# Designing a minibinder against a dinitrogenase iron-molybdenum cofactor biosynthesis protein

Target sequence, from Bacteroidota (possibly a single domain of the protein): MKVLIAAKSEGWDAMVSDRFGRAPGFSVYNTETNKLEWHSNTENLKAEHGVGIQAAQIAASHQAELVITGGNFGPKASEVLQKTGAKLVDYAGDITVKAAIEKFVK

Starting minibinder, 79 residues: SLEARIKQVKSPMDLVLVAFQNFGILERIEEFRRQGGESARKAKRLVELKQRFTSAVDQDVPMDELKRLARELRRAANQ

The site lay mainly on two helical stretches of the target, one bearing Ile53, Gln54, Gln57 and Ile58, the other Lys76, Glu79, Val80 and Lys83. The target's Glu43 and a loop holding His49 and Gly50 also took part. The binder met this surface with its second, third and fourth helices.

All structures and binding outcomes here were computed, and none was measured. Each round altered the best design so far, called the parent.

## Round 1: K50F

The K50F variant was predicted to tie with the parent on affinity. Lys50, on the binder's fourth helix, had hydrogen-bonded to the target's Asn44 and Gln54. Phenylalanine cannot make those bonds and instead lay against the target's Gln54 and Gln57, perhaps a roughly even trade. The parent was retained.

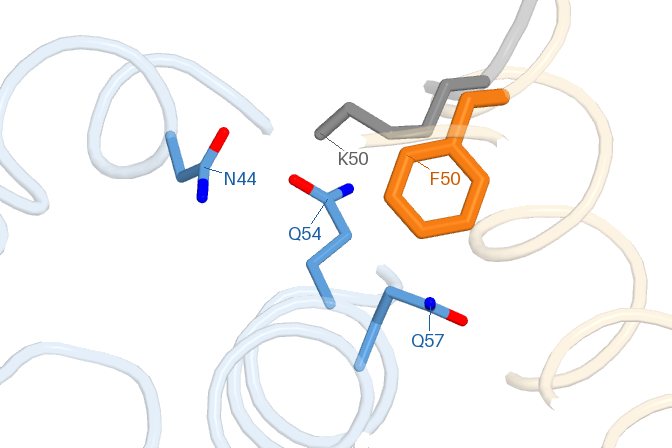
K50F beside the target's Asn44, Gln54 and Gln57, with the old side chain gray, the new one orange and target residues blue. The close-ups each come from a single predicted structure, whose polar contacts are dashed; a bond that most other predictions lack is treated as absent in the text.

## Round 2: V16A

With V16A, binding was predicted to be poorer. Val16, on the binder's second helix, had nestled against the target's Ile53 and Val80, whereas alanine made no lasting contact. Shortening the side chain probably left this hydrophobic patch less well covered, and the replacement was dropped.

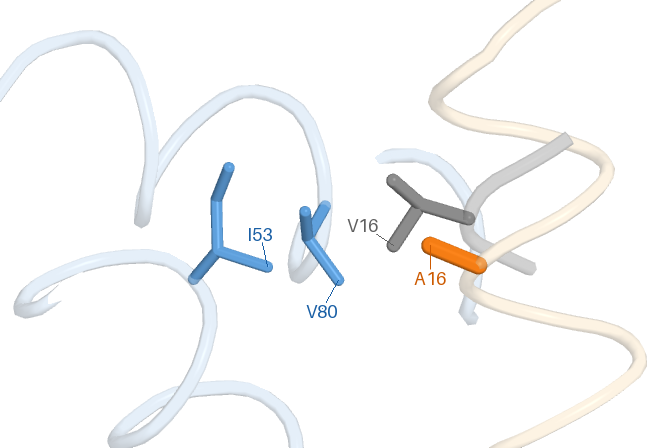
V16A near the target's Ile53 and Val80.

## Round 3: S55Y

S55Y was modelled as a much worse binder and was rejected. Like serine, tyrosine at this fourth-helix position touched the target's His49. However, the binder's Asp58 lost its contact with His49 and its hydrogen bonds to the target's Gly50 and Lys76, suggesting that the bulky ring disturbed the fit against the loop.

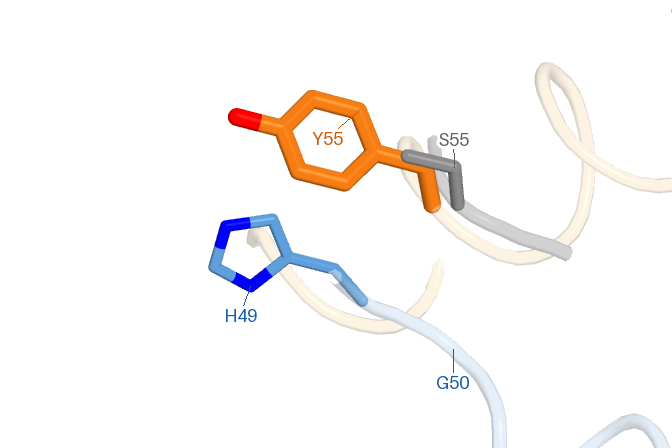
S55Y beside the target's His49 and Gly50.

## Round 4: F20H

The binder with F20H was expected to bind far less avidly than the parent, which stayed. Phe20, on the second helix, had covered the target's Ile53 and Gln57. Histidine hydrogen-bonded to the target's Ser61 and Gln57 backbone but left Ile53. In this parent, the polar bonds apparently did not repay the lost hydrophobic contact.

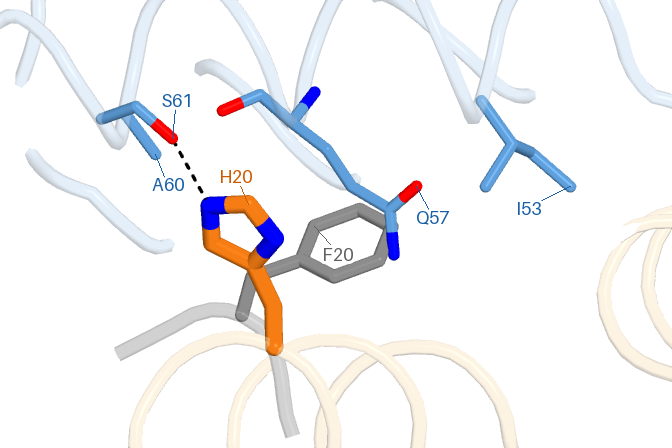
F20H with the target's Ile53, Gln57, Ala60 and Ser61.

## Round 5: S55P

The prediction was that S55P greatly weakened binding, so it was discarded. Proline only grazed the target's His49, and the binder's Val16, Phe20 and Leu26 lost contacts with the target's Val80, Ile53 and Gln57, respectively. Proline lacks a backbone NH and may have distorted the helix, shifting the wider interface.

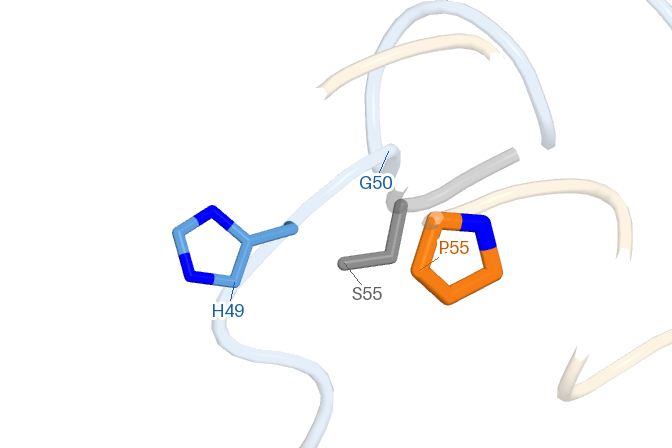
S55P beside the target's His49 and Gly50.

## Round 6: M13F, L17I and K50L

The variant with M13F, L17I and K50L lost heavily to the parent on predicted affinity. On the binder's second helix, Phe13 and Ile17 kept their predecessors' contacts and both reached the target's Val80. Leu50 gave up lysine's hydrogen bonds and hardly met the target's Gln54 and Gln57. No single replacement could be blamed, and none was kept.

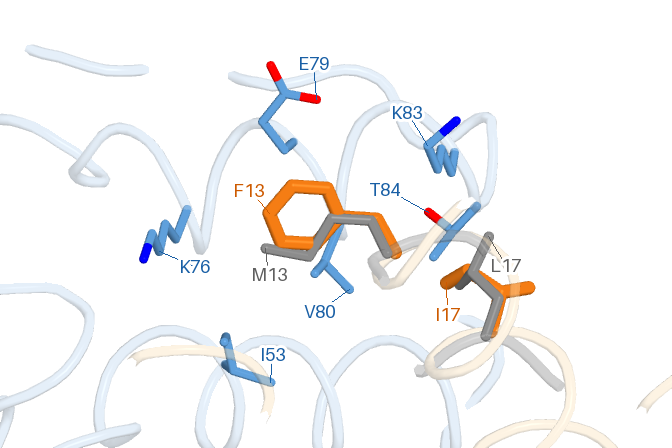
M13F and L17I near the target's Lys76, Glu79, Val80 and Lys83.

## Round 7: M13H, I25Q and T54I

When M13H, I25Q and T54I were made together, predicted binding was far poorer. In the parent, Met13 had rested on the target's Lys76, Glu79 and Lys83, Ile25 had brushed its Gln57, and Thr54 had met its Ile53 and Gln54. The variant could not be placed reliably on the target, so contacts offered no explanation. All three were dropped.

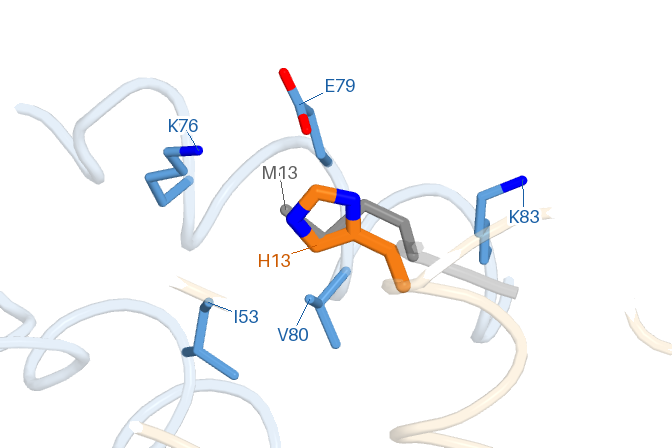
M13H near the target's Lys76, Glu79 and Lys83.

## Round 8: S55N

S55N came out as a much worse binder in the prediction and was set aside. Asparagine still touched the target's His49, and the binder's Thr54 gained a hydrogen bond to the target's Gln54. These contacts did not explain the loss, although asparagine is larger than serine and tends to be unfavorable within helices.

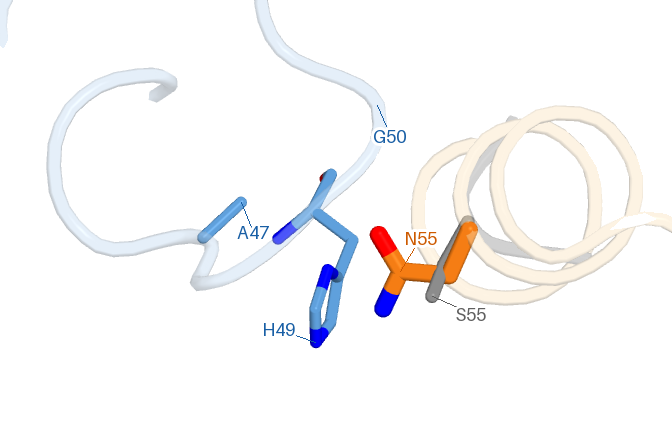
S55N with the target's Ala47, His49 and Gly50.

## Round 9: K50N

The binder with K50N was expected to bind more avidly than the parent. Asn50 exchanged lysine's hydrogen bonds to the target's Asn44 and Gln54 for one to its Gln57, while the binder's Thr54 picked up a bond to Gln54. A short amide may have suited these glutamines, even though the binder's Val16 left the target's Ile53 and its Asp58 lost a salt bridge to the target's Lys76. This variant became the parent.

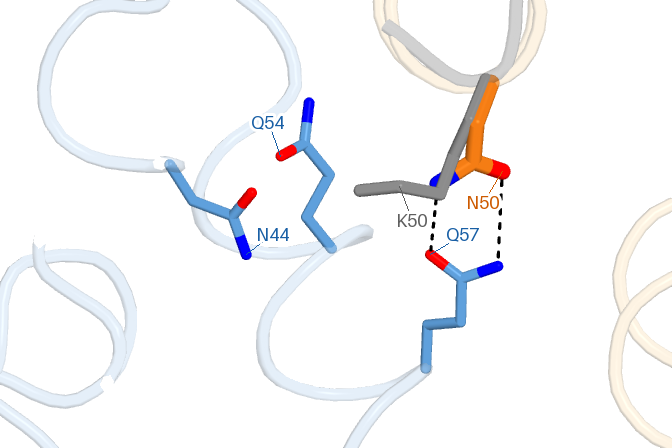
K50N beside the target's Asn44, Gln54 and Gln57.

## Round 10: L17V

The modelling suggested that L17V strengthened binding, and it was carried forward with K50N. Valine touched the target's Lys83 and Thr84, just as leucine had in the parent, while the binder's Asp58 regained its salt bridge to the target's Lys76. The smaller side chain may have let the binder settle better, though its own contacts did not show why.

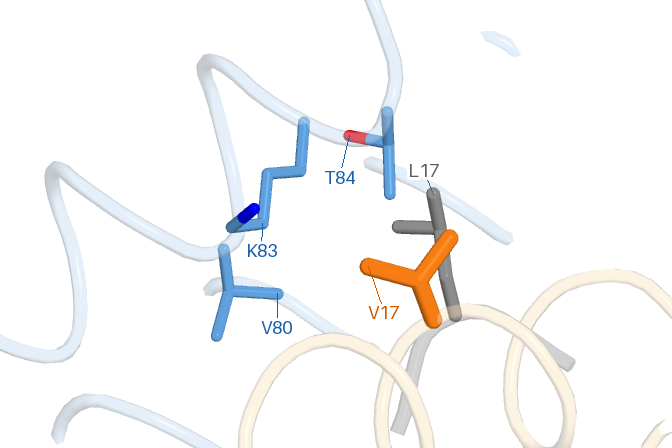
L17V near the target's Val80, Lys83 and Thr84.

## Round 11: Q59F

Against the parent, Q59F lost on predicted affinity and was not adopted. Phenylalanine, at the end of the binder's fourth helix, kept glutamine's contact with the target's His49. Its neighbors Ser55, Asp58 and Asp60 lost contacts with the target's His49, Gly50 and Lys76, respectively, so the ring may have unsettled this edge.

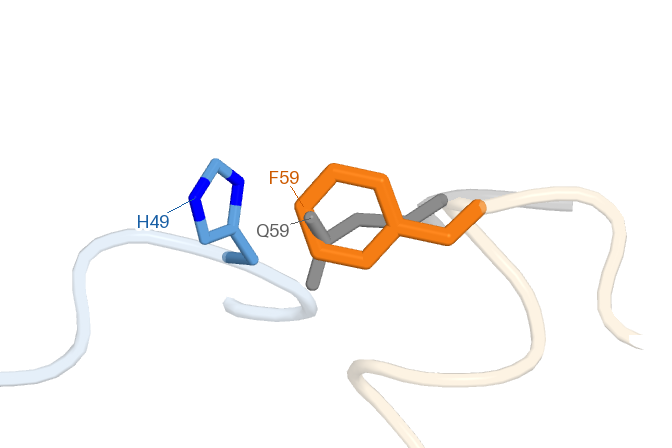
Q59F beside the target's His49.

## Round 12: I25W

With I25W, binding was predicted to be far poorer, and the parent stood. Tryptophan, on the binder's third helix, pressed against the target's Gln57, which isoleucine had only skimmed. The binder's Leu26 lost Gln57, and its Phe20 traded the target's Ile53 and Val80 for Ala60 and Ser61. The large ring probably drew Phe20 away from the hydrophobic patch.

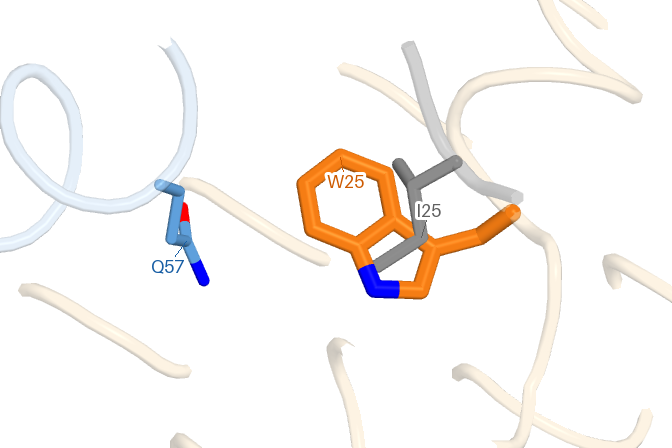
I25W beside the target's Gln57.

## Round 13: S55A

S55A was computed to be a roughly neutral change and was not carried forward. Alanine preserved the contact with the target's His49, and nothing else shifted. Together with the tyrosine, proline and asparagine results, this suggested that the position needed a small residue compatible with a helix, while the hydroxyl was dispensable.

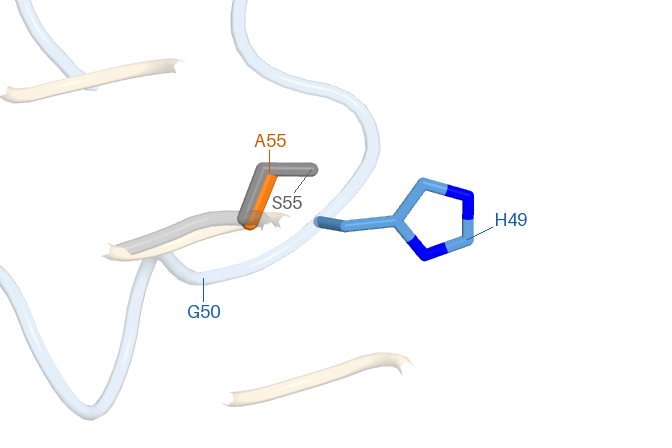
S55A beside the target's His49 and Gly50.

## Round 14: Q21L

The binder with Q21L was expected to bind less avidly than the parent, so glutamine stayed. Gln21, on the second helix, had leaned on the target's Thr84, whereas leucine merely grazed the target's Ala60. The added hydrophobic surface seemingly found no good partner to make up for the lost contact.

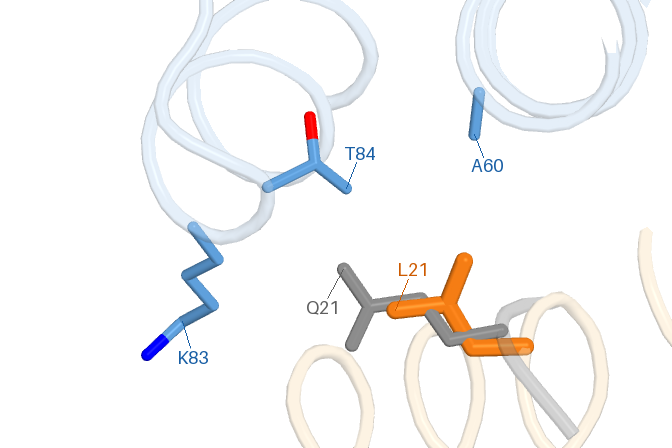
Q21L near the target's Ala60, Lys83 and Thr84.

## Round 15: Q35E

The prediction was that Q35E left binding about unchanged. Neither residue at this position on the binder's third helix engaged the target consistently, so the new negative charge probably had little to act on. The parent was retained.

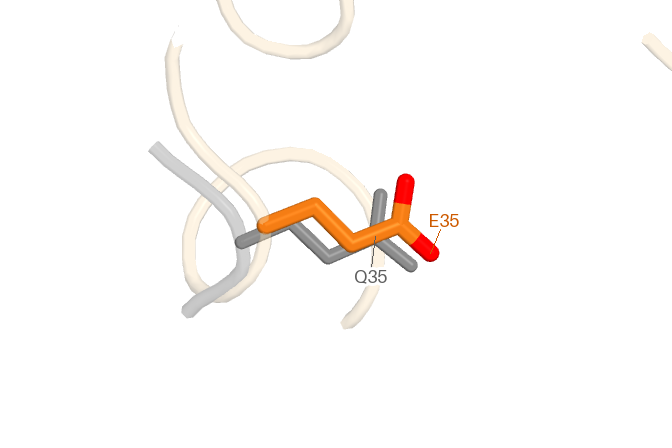
Q35E, with no target residue close enough to be drawn.

## Round 16: M13W

The M13W variant lost to the parent on predicted affinity and was dropped. Tryptophan kept methionine's contacts with the target's Lys76, Glu79 and Lys83 and added Val80, but the binder's Val17 lost the target's Thr84. The extra bulk may have held the second helix in a less favorable position.

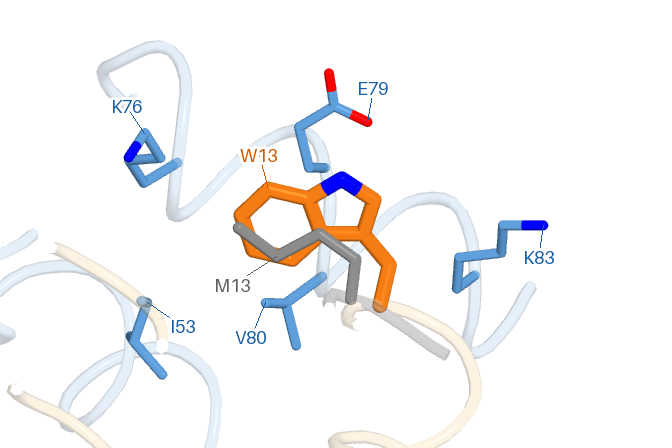
M13W near the target's Lys76, Glu79, Val80 and Lys83.

## Round 17: M13A, V16A and E65T

When M13A, V16A and E65T were made together, predicted binding was better, and the variant became the parent. Ala13 kept the target's Glu79 and Lys83 but released Lys76, while Ala16 still reached the target's Val80. Position 65, on the fifth helix, lay outside the interface before and after. The binder's Asp14 gained contact with the target's Lys83, and its Asp58 lost the target's His49 and Lys76.

Smaller side chains may have let the second helix sit closer, but no single replacement could be credited. V16A alone had been unfavorable in round 2, so its effect may have depended on the surrounding sequence.

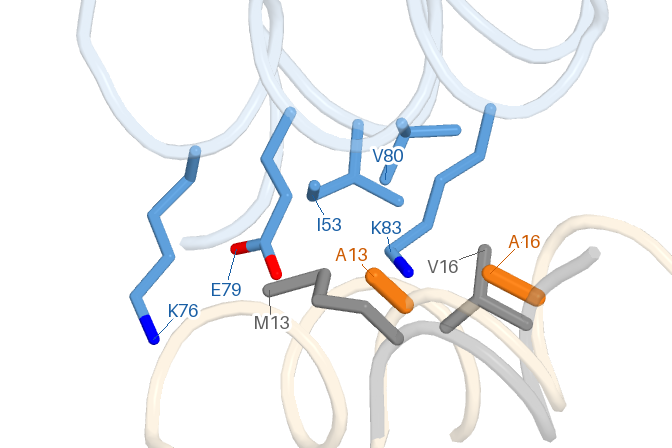
M13A and V16A near the target's Lys76, Glu79, Val80 and Lys83.

## Round 18: F20H

F20H was modelled as a roughly neutral change in this parent and was not adopted. Phenylalanine had touched the target's Ile53, Gln57 and Val80. Histidine lost Val80 but lay against the target's Ala56 and Gln57 and hydrogen-bonded to the Ile53 backbone. Staying beside Ile53 may explain why it avoided the large predicted loss of round 4.

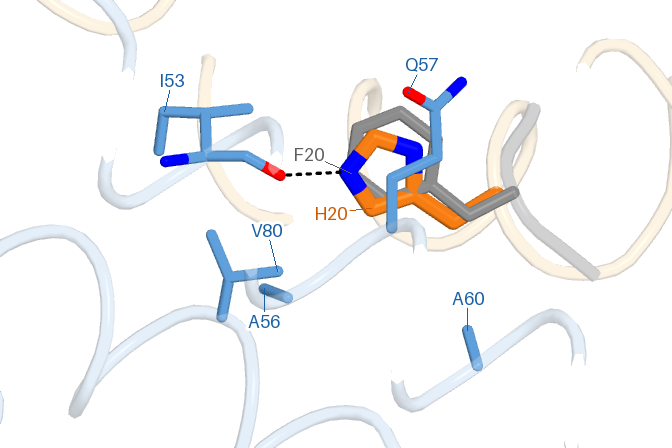
F20H with the target's Ile53, Ala56, Gln57 and Val80.

## The final design

The best design came from round 17 and carried M13A, V16A, L17V, K50N and E65T. Its interface was modelled confidently, and it was predicted to bind far better than the starting design.

Final sequence: SLEARIKQVKSPADLAVVAFQNFGILERIEEFRRQGGESARKAKRLVELNQRFTSAVDQDVPMDTLKRLARELRRAANQ

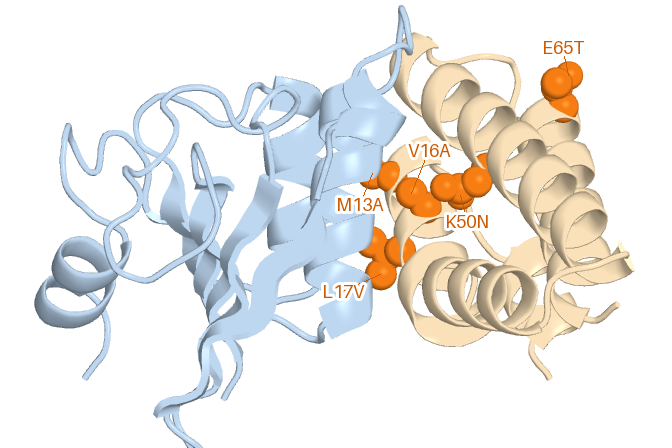
The final complex, with the target pale blue, the binder pale orange and side chains that differ from the start as orange spheres.

## What the target wants

The predictions favored covering the target's Ile53 and Val80 with nonpolar side chains, supplied by the binder's Phe20, Val57 and Ala16. Histidine matched Phe20 only in the later parent. Along the target's Glu79, Val80, Lys83 and Thr84, they favored compact residues: valine at binder position 17, and alanines at 13 and 16, which were supported only as part of a combination.

Facing the target's Gln54 and Gln57, they favored a short hydrogen-bonding amide at binder position 50, with Thr54 alongside. Beside the target's His49, position 55 suited serine or alanine. The binder's Leu26 against the target's Gln57, Ile58 and Ser61, its Asp58 against the target's Gly50, and salt bridges from its Asp14, Arg33 and Asp60 to the target's Lys83, Glu43 and Lys76 completed the main contacts, though none of those binder positions was varied.

The predictions disfavored large aromatic residues at binder positions 13, 25, 55 and 59, proline or asparagine at 55, and leucine at 21. Added bulk often made a local contact while costing others nearby, so the fit of the whole binder appeared to matter more than any one side chain's reach.